The target was an acyl carrier protein from Oceanospirillales, one of the small proteins that hold growing chains during fatty acid synthesis. Its binding site was a largely helical surface, with exposed hydrophobic side chains amid many acidic ones. The binder was a nanobody, numbered here sequentially along its chain rather than by an antibody scheme.

Target sequence: MINNEKLIDILVKSGVDVEKENIHAEQSFEDMGLDSLDMFNFFTEIDEQLGVEIPDDDFEGMNNLDEVRLYLVSKLDG

Starting nanobody: QVQLQESGGGSVQAGGSLRLSCVASGSTLRIIATDWYRQAPGKQRELVAGIFSNGGKRYGDFVKGRFTISRDNAKNTVYLQMDSLKPEDTAVYYCAALYRVGPRDPAQYWGHGTQVTVSS

Computed backbone of the complex, before any changes:
Amino acid sequence: MINNEKLIDILVKSGVDVEKENIHAEQSFEDMGLDSLDMFNFFTEIDEQLGVEIPDDDFEGMNNLDEVRLYLVSKLDG
Amino acid sequence: QVQLQESGGGSVQAGGSLRLSCVASGSTLRIIATDWYRQAPGKQRELVAGIFSNGGKRYGDFVKGRFTISRDNAKNTVYLQMDSLKPEDTAVYYCAALYRVGPRDPAQYWGHGTQVTVSS
Repeated sequence: MINNEKLIDILVKSGVDVEKENIHAEQSFEDMGLDSLDMFNFFTEIDEQLGVEIPDDDFEGMNNLDEVRLYLVSKLDG
Repeated sequence: QVQLQESGGGSVQAGGSLRLSCVASGSTLRIIATDWYRQAPGKQRELVAGIFSNGGKRYGDFVKGRFTISRDNAKNTVYLQMDSLKPEDTAVYYCAALYRVGPRDPAQYWGHGTQVTVSS
């Protein structure tokens, strides 16, 4: 089951320079100081842990963890 | 080899405008995203704006609608239009491009930076 706590753990594992307690699921990645490389690494870790490959064209549709969770739910349910 | 070149920096009075350009050359690889950063003396580098290959745009919270990022694919150029400039915007502005070099392999390249100075 995909929830925000799991996604936060994956984001931390991907190597971002943000403390876990400062990660909020509705906060935009850019407001957290994350750049496109950080997002690439996050999505790669998602693929490694959950087996869901996120195409480059889908990156722009996900601006925070809540949106990533909804994306993953749609891919796992469909 | 990949090269990024910023231009368009300079000195302006508060309330003025500048347009920065970032021209990418030296590779046929797919660009995933181009980001603009800035760094003022004694401060950490911070993300200003980014644009994904499909046109999706992102802005740092401090931008507050004052800056606009755009892309001209025919010229391999990303622009940062900066309006309503404040002295606090004084910094060196860098562009960086993220390329996909393998299925799980990114490569990020940086320009040399262009100085923006805003006088009160």

Every structure and every verdict on binding came from computation, with nothing measured.

At the start, the binder's I32, F52, L98 and P106 covered a hydrophobic patch formed by the target's L37, M39, F40 and F59. Around it, the binder's R30, R100 and R104 made salt bridges to target carboxylates. This design served as the first lead, and each variant was built on the current lead and compared with it.

The first variant was I32D+P103M. Predicted affinity for the target worsened greatly. In CDR1, I32 had rested against the target's F40, D56 and F59, while P103 in CDR3 only grazed F40. The variant could not be placed reliably, so its contacts were unknown. A carboxylate between aromatic rings and another acid was a plausible liability, but neither substitution was tested alone.

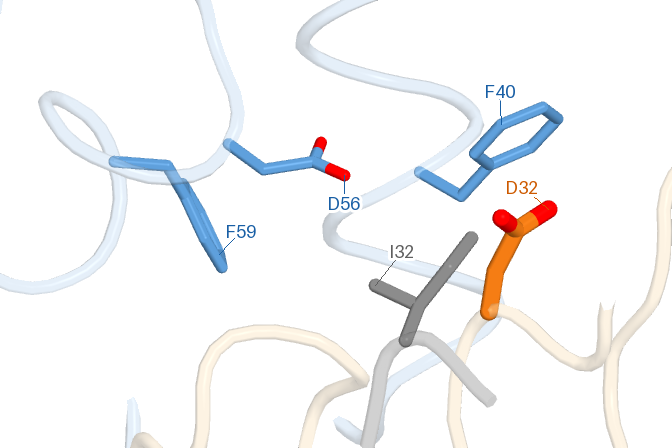
I32D beside the target's F40, D56 and F59, with the old side chain gray, the new one orange and target residues blue. Each close-up shows one of several predicted models, with close polar atoms joined by dashes; the description keeps to bonds found in a majority of the models.

With F52R+R104L present, the binder's hold was predicted to loosen sharply. F52 in CDR2 had lain against the target's M39, F59 and E60, and R104 in CDR3 had formed salt bridges with its D47 and E48. No dependable binding geometry emerged. The pair put charge at a partly hydrophobic spot and removed it from an acidic one, and either could have hurt.

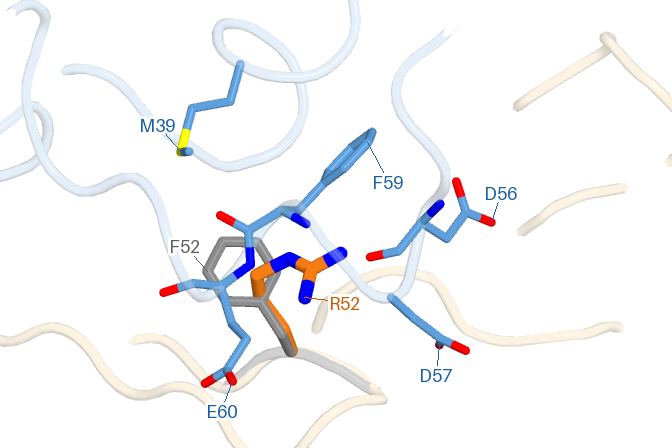
F52R, laid onto the earlier design's pose, near the target's M39, F59 and E60.

The P103R variant was predicted to associate more readily than the current lead. Where proline had hardly reached the target, arginine formed salt bridges with its D47 and E53. The neighboring binder residue R104 lost its bridge to E48 but gained a hydrogen bond to the backbone of the target's D47. A long, positive side chain apparently suited this acidic rim, and the variant became the lead.

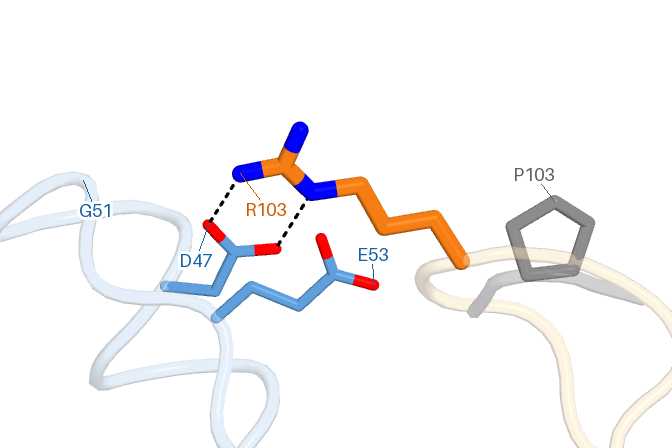
P103R with the target's D47, G51 and E53.

Next came K57V, in CDR2. Predicted affinity stayed about the same. Lysine and valine each only brushed the target's E30, which suggested that this charge had contributed little. The lead kept its lysine.

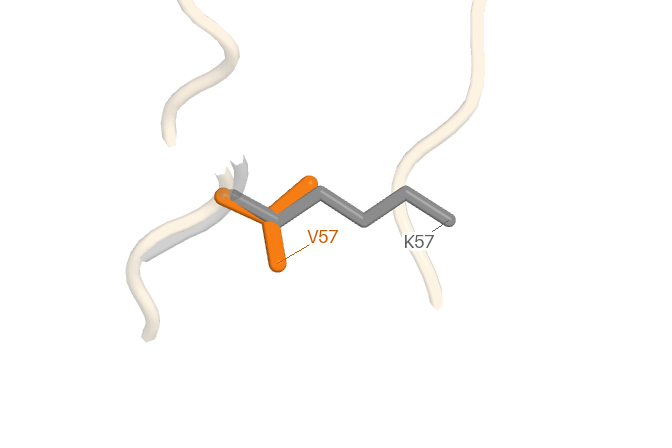
K57V, with no target residue close enough to be drawn.

With F52V in place, the hold was expected to slacken greatly. The lead's phenylalanine touched the target's F59 and E60, whereas valine reached only E60. The shorter side chain probably left hydrophobic surface uncovered.

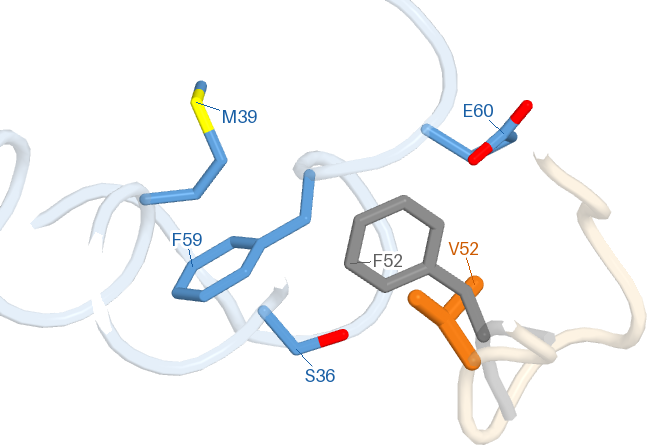
F52V facing the target's S36, M39, F59 and E60.

The I32L variant was modelled as associating less readily than the current lead. Leucine kept the target's F40 and D56 but lost its F59. Elsewhere, the binder's N54 gave up a hydrogen bond to the target's D57 backbone, while its S53 gained one to E60. Leucine and isoleucine are isomers, so the position seemed sensitive to shape as well as hydrophobicity.

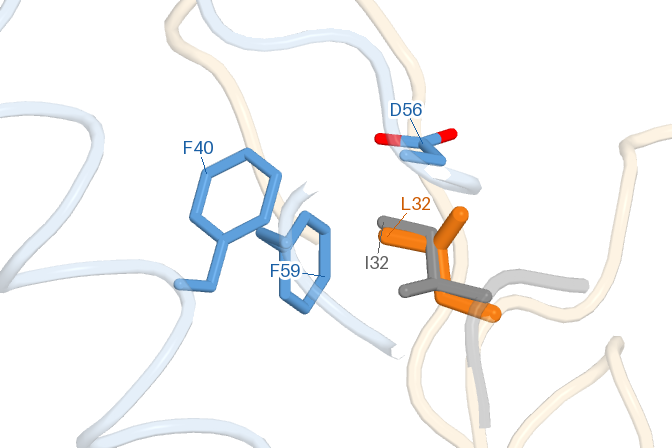
I32L among the target's F40, D56 and F59.

F52I followed, and predicted affinity fell steeply. Isoleucine still touched the target's F59 and E60, and the only contact lost was between the binder's N54 and E60. That hardly explained so large a drop. Together with the valine result, it suggested that a branched aliphatic group could not replace a broad, flat ring here.

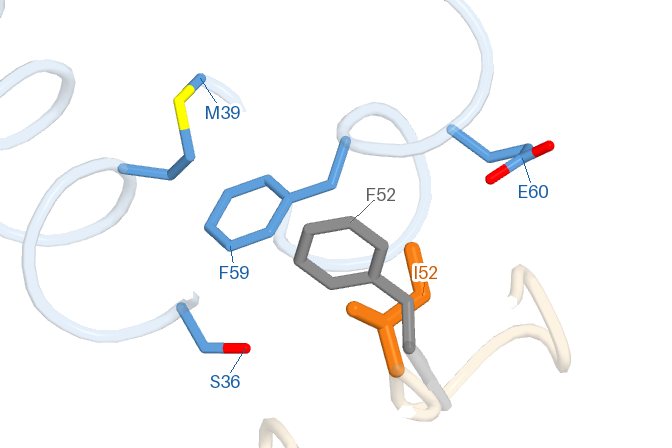
F52I opposite the target's S36, M39, F59 and E60.

Given D35N+F52M, the hold was predicted to weaken drastically. The binder's D35, in CDR1, had hydrogen-bonded to the side chain and backbone of the target's S36, despite lying near the target's own D35. Asparagine removed that like-charge pairing and methionine removed the ring facing the target's F59, but the resulting pose was too uncertain to read. Neither substitution could be blamed separately.

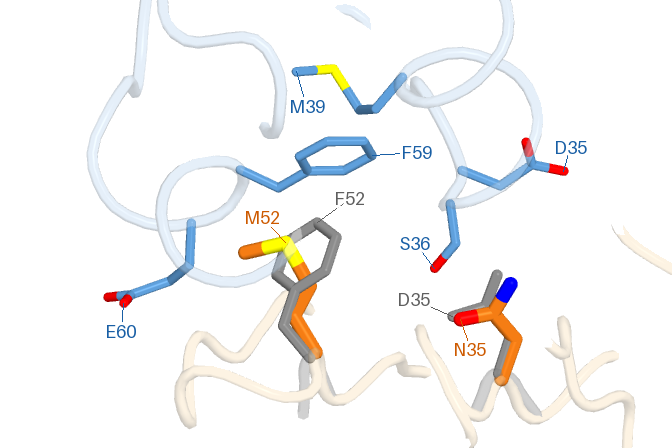
D35N and F52M, laid onto the earlier design's pose, with the target's D35, S36, M39, F59 and E60.

The G56Q+Q108A variant was predicted to associate far less readily than the current lead. G56 in CDR2 had only skimmed the target's E60, and Q108 in CDR3 its L37. The variant found no trustworthy placement, and these faint contacts did not explain why. Crowding by the larger glutamine was one possibility.

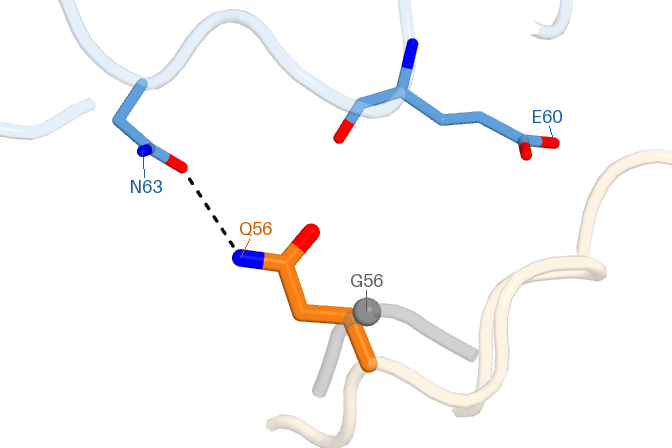
G56Q near the target's E60 and N63.

G56S was then tried, and predicted affinity improved. Serine added a hydrogen bond to the backbone of the target's E60, which glycine had scarcely touched. The binder's S53 and the backbone of its N54 also bonded to E60, although N54 let go of the target's D57. A small hydroxyl side chain seemed to help settle CDR2 around E60, and the substitution was carried forward.

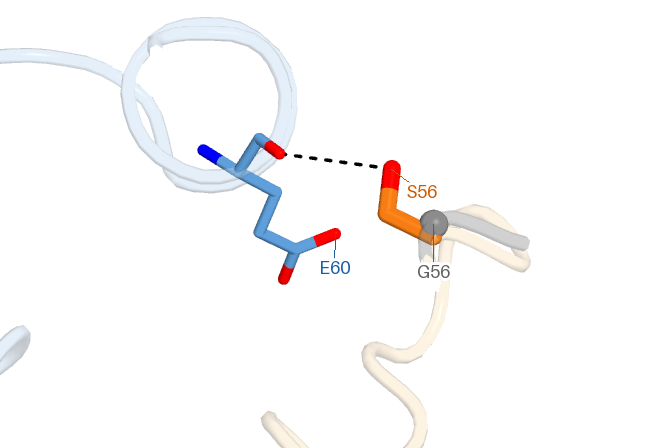
G56S beside the target's E60.

With N54G+P106A added, the hold was computed to tighten. Glycine lost asparagine's side-chain contact with the target's E60 but kept the backbone hydrogen bond. In CDR3, alanine retained proline's contact with the target's F40 but not with L37. The binder's S56 engaged E60 more extensively, while its S53 lost its bond there. Smaller residues may have let the loops seat better, though the credit could not be divided. Both joined the lead.

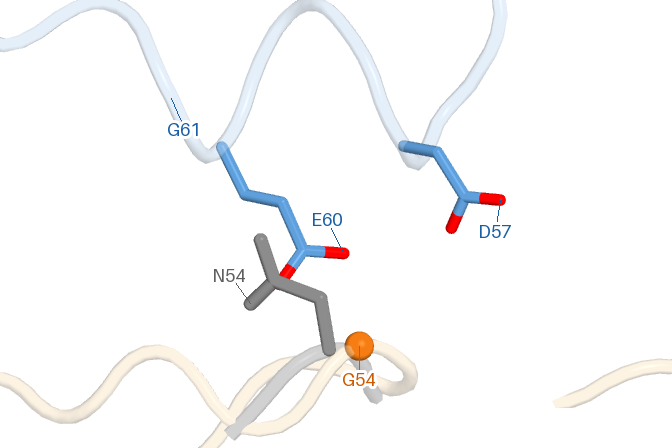
N54G with the target's D57, E60 and G61.

The K57N variant was expected to associate about as readily as the current lead. Asparagine, like lysine, stayed at the fringe of the target's E30. The binder's D35 and R58 gained contacts with the target's S36 without evident benefit. Position 57 again looked tolerant, and the lead was unchanged.

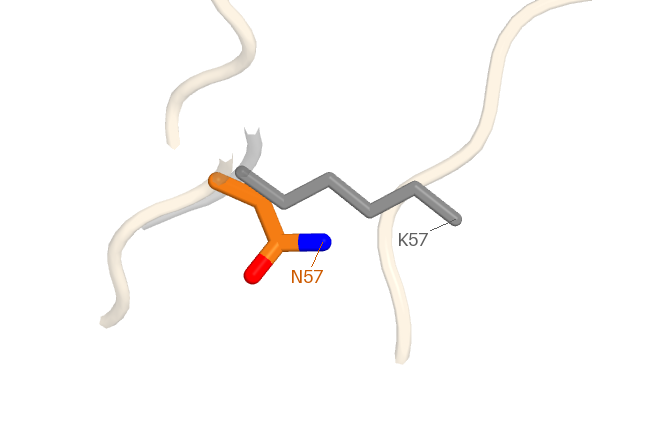
K57N, with no target residue near enough to appear.

The next pair was S53T+R104V. Predicted affinity worsened. Position 53 in CDR2 was marginal with either residue. R104, however, had lain along the target's T44, D47 and E48, holding D47 by a salt bridge and a hydrogen bond to its backbone, and valine reached only T44. That loss was the likelier cause, though it was not isolated.

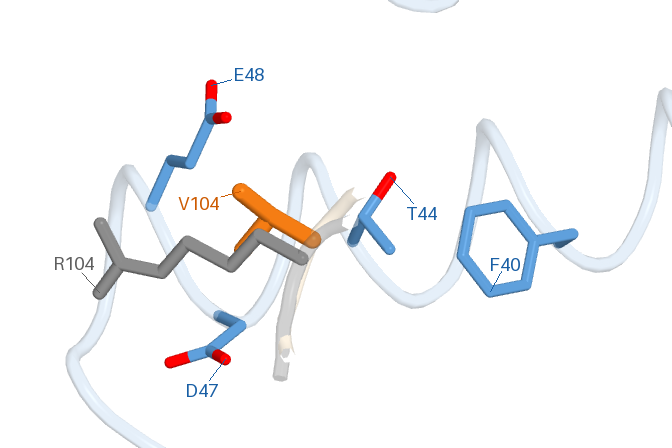
R104V with the target's F40, T44, D47 and E48.

With F52R+Y59F present, the hold was predicted to loosen. Phenylalanine at position 52 now touched only the target's E60; arginine formed a salt bridge with it and reached the target's F59. The binder's position 59 kept its backbone hydrogen bond to the target's E30, while S56 lost some contact with E60. The new salt bridge did not secure a gain, perhaps because it cost the aromatic ring, although Y59F may also have mattered.

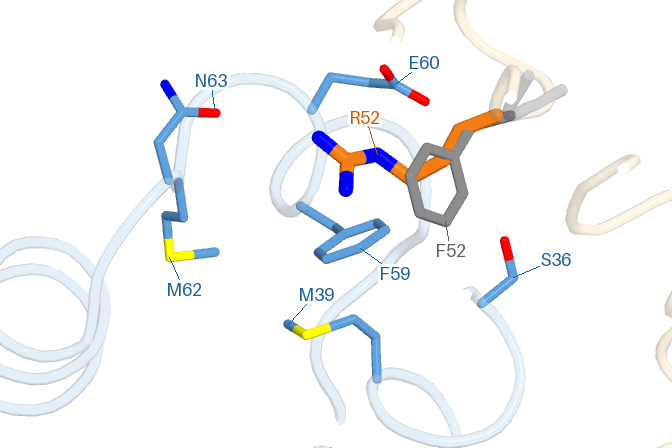
F52R amid the target's S36, M39, F59 and E60.

The R100L+R104K variant was predicted to associate far less readily than the current lead. In CDR3, leucine kept R100's contact with the target's F40 but lost the salt bridge to D56. Lysine still paired with the target's D47, but lacked arginine's bond to that backbone and its contact along T44 and E48. The binder's R103 also lost its bridge to D47. The charged network seemed to unravel, with each substitution's share unknown.

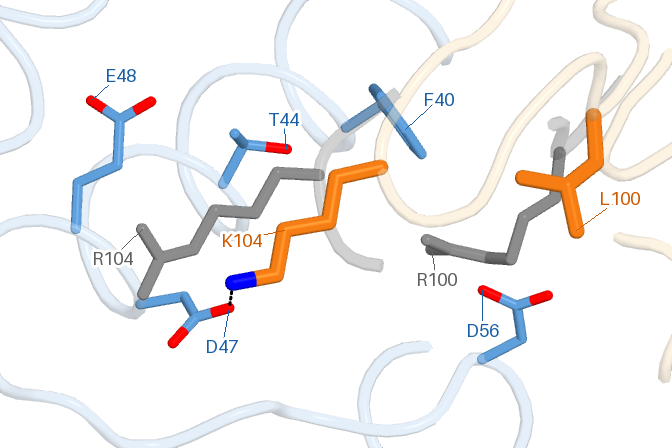
R100L and R104K with the target's F40, T44, D47, E48 and D56.

F52W+D105S came next, and predicted affinity rose. Tryptophan spread across the target's S36, M39, F59 and E60, where phenylalanine had touched only E60. In CDR3, position 105 merely grazed the target's F40 before and after. The larger ring offered the clearest explanation, but removing a negative charge near an acidic target could also have helped. Both substitutions were kept.

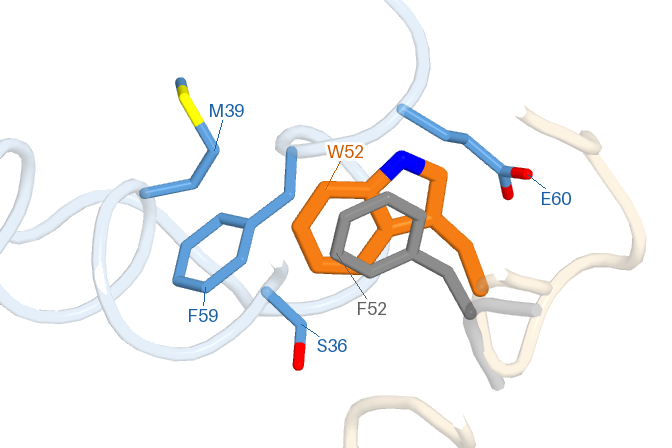
F52W with the target's S36, M39, F59 and E60.

With D35Y in place, the hold was expected to loosen greatly. Tyrosine leaned against the target's S36 but lost aspartate's hydrogen bonds to it, and the binder's framework residues Y37 and L47 lost contact with the target's D35. Those bonds and a compact fit apparently mattered more than relief from the nearby like charge.

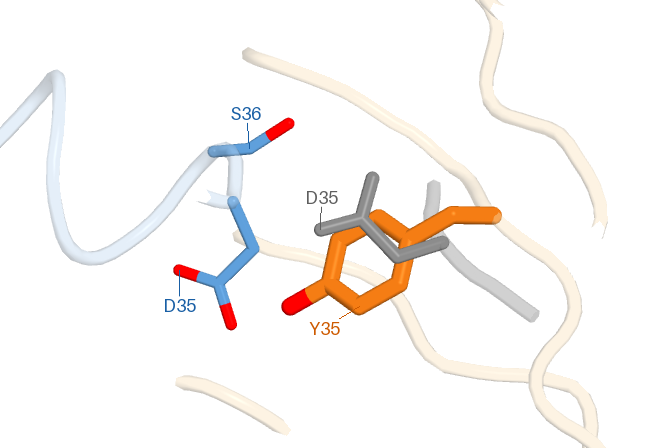
D35Y beside the target's D35 and S36.

The S56G+R103P variant was modelled as associating less readily than the current lead. Glycine kept only a backbone hydrogen bond to the target's E60, and proline gave up the salt bridges to its D47 and E53. This double reversion agreed with the earlier gains from each substitution alone, and it was not adopted.

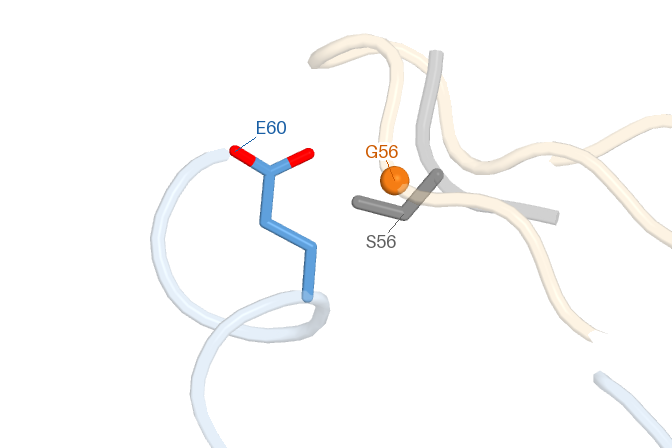
S56G next to the target's E60.

The best design overall was therefore F52W+N54G+G56S+P103R+D105S+P106A. It was predicted to bind far better than the starting nanobody, with a confidently modelled interface.

Final nanobody: QVQLQESGGGSVQAGGSLRLSCVASGSTLRIIATDWYRQAPGKQRELVAGIWSGGSKRYGDFVKGRFTISRDNAKNTVYLQMDSLKPEDTAVYYCAALYRVGRRSAAQYWGHGTQVTVSS

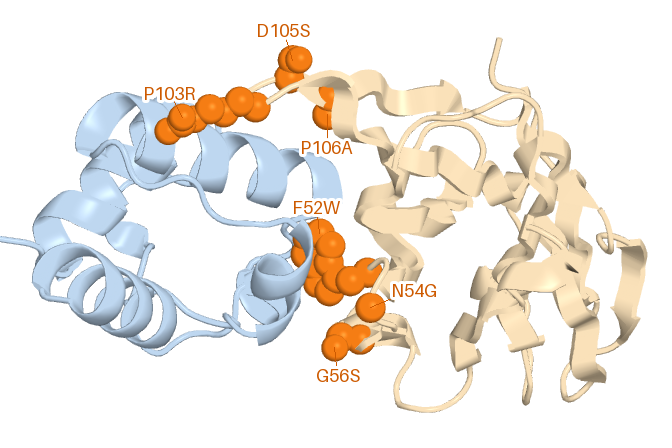
The whole final complex, with the target pale blue, the binder pale orange and side chains that differ from the start as orange spheres.

For this target, the predictions favored a closely fitted hydrophobic center with positive charge along its acidic rim. The center called for a large aromatic at binder position 52, over the target's M39 and F59, and isoleucine at 32, against its F40 and F59. The binder's L98, never varied, completed the cover. On the rim, the favored residues were arginines at binder positions 100, 103 and 104, facing the target's D56, D47 and E53, though only 103 was tested alone. Small hydrogen-bonding side chains suited the remaining anchors: serine at binder position 56 for the target's E60, and aspartate at 35 for its S36.

The predictions argued against branched aliphatic residues at binder position 52, leucine at 32 and a bulky ring at 35. On evidence from paired substitutions only, they also discouraged an acid at 32, glutamine at 56 and replacing the arginine at 100 or 104. Position 57, at the edge of the interface, accepted both alternatives tried.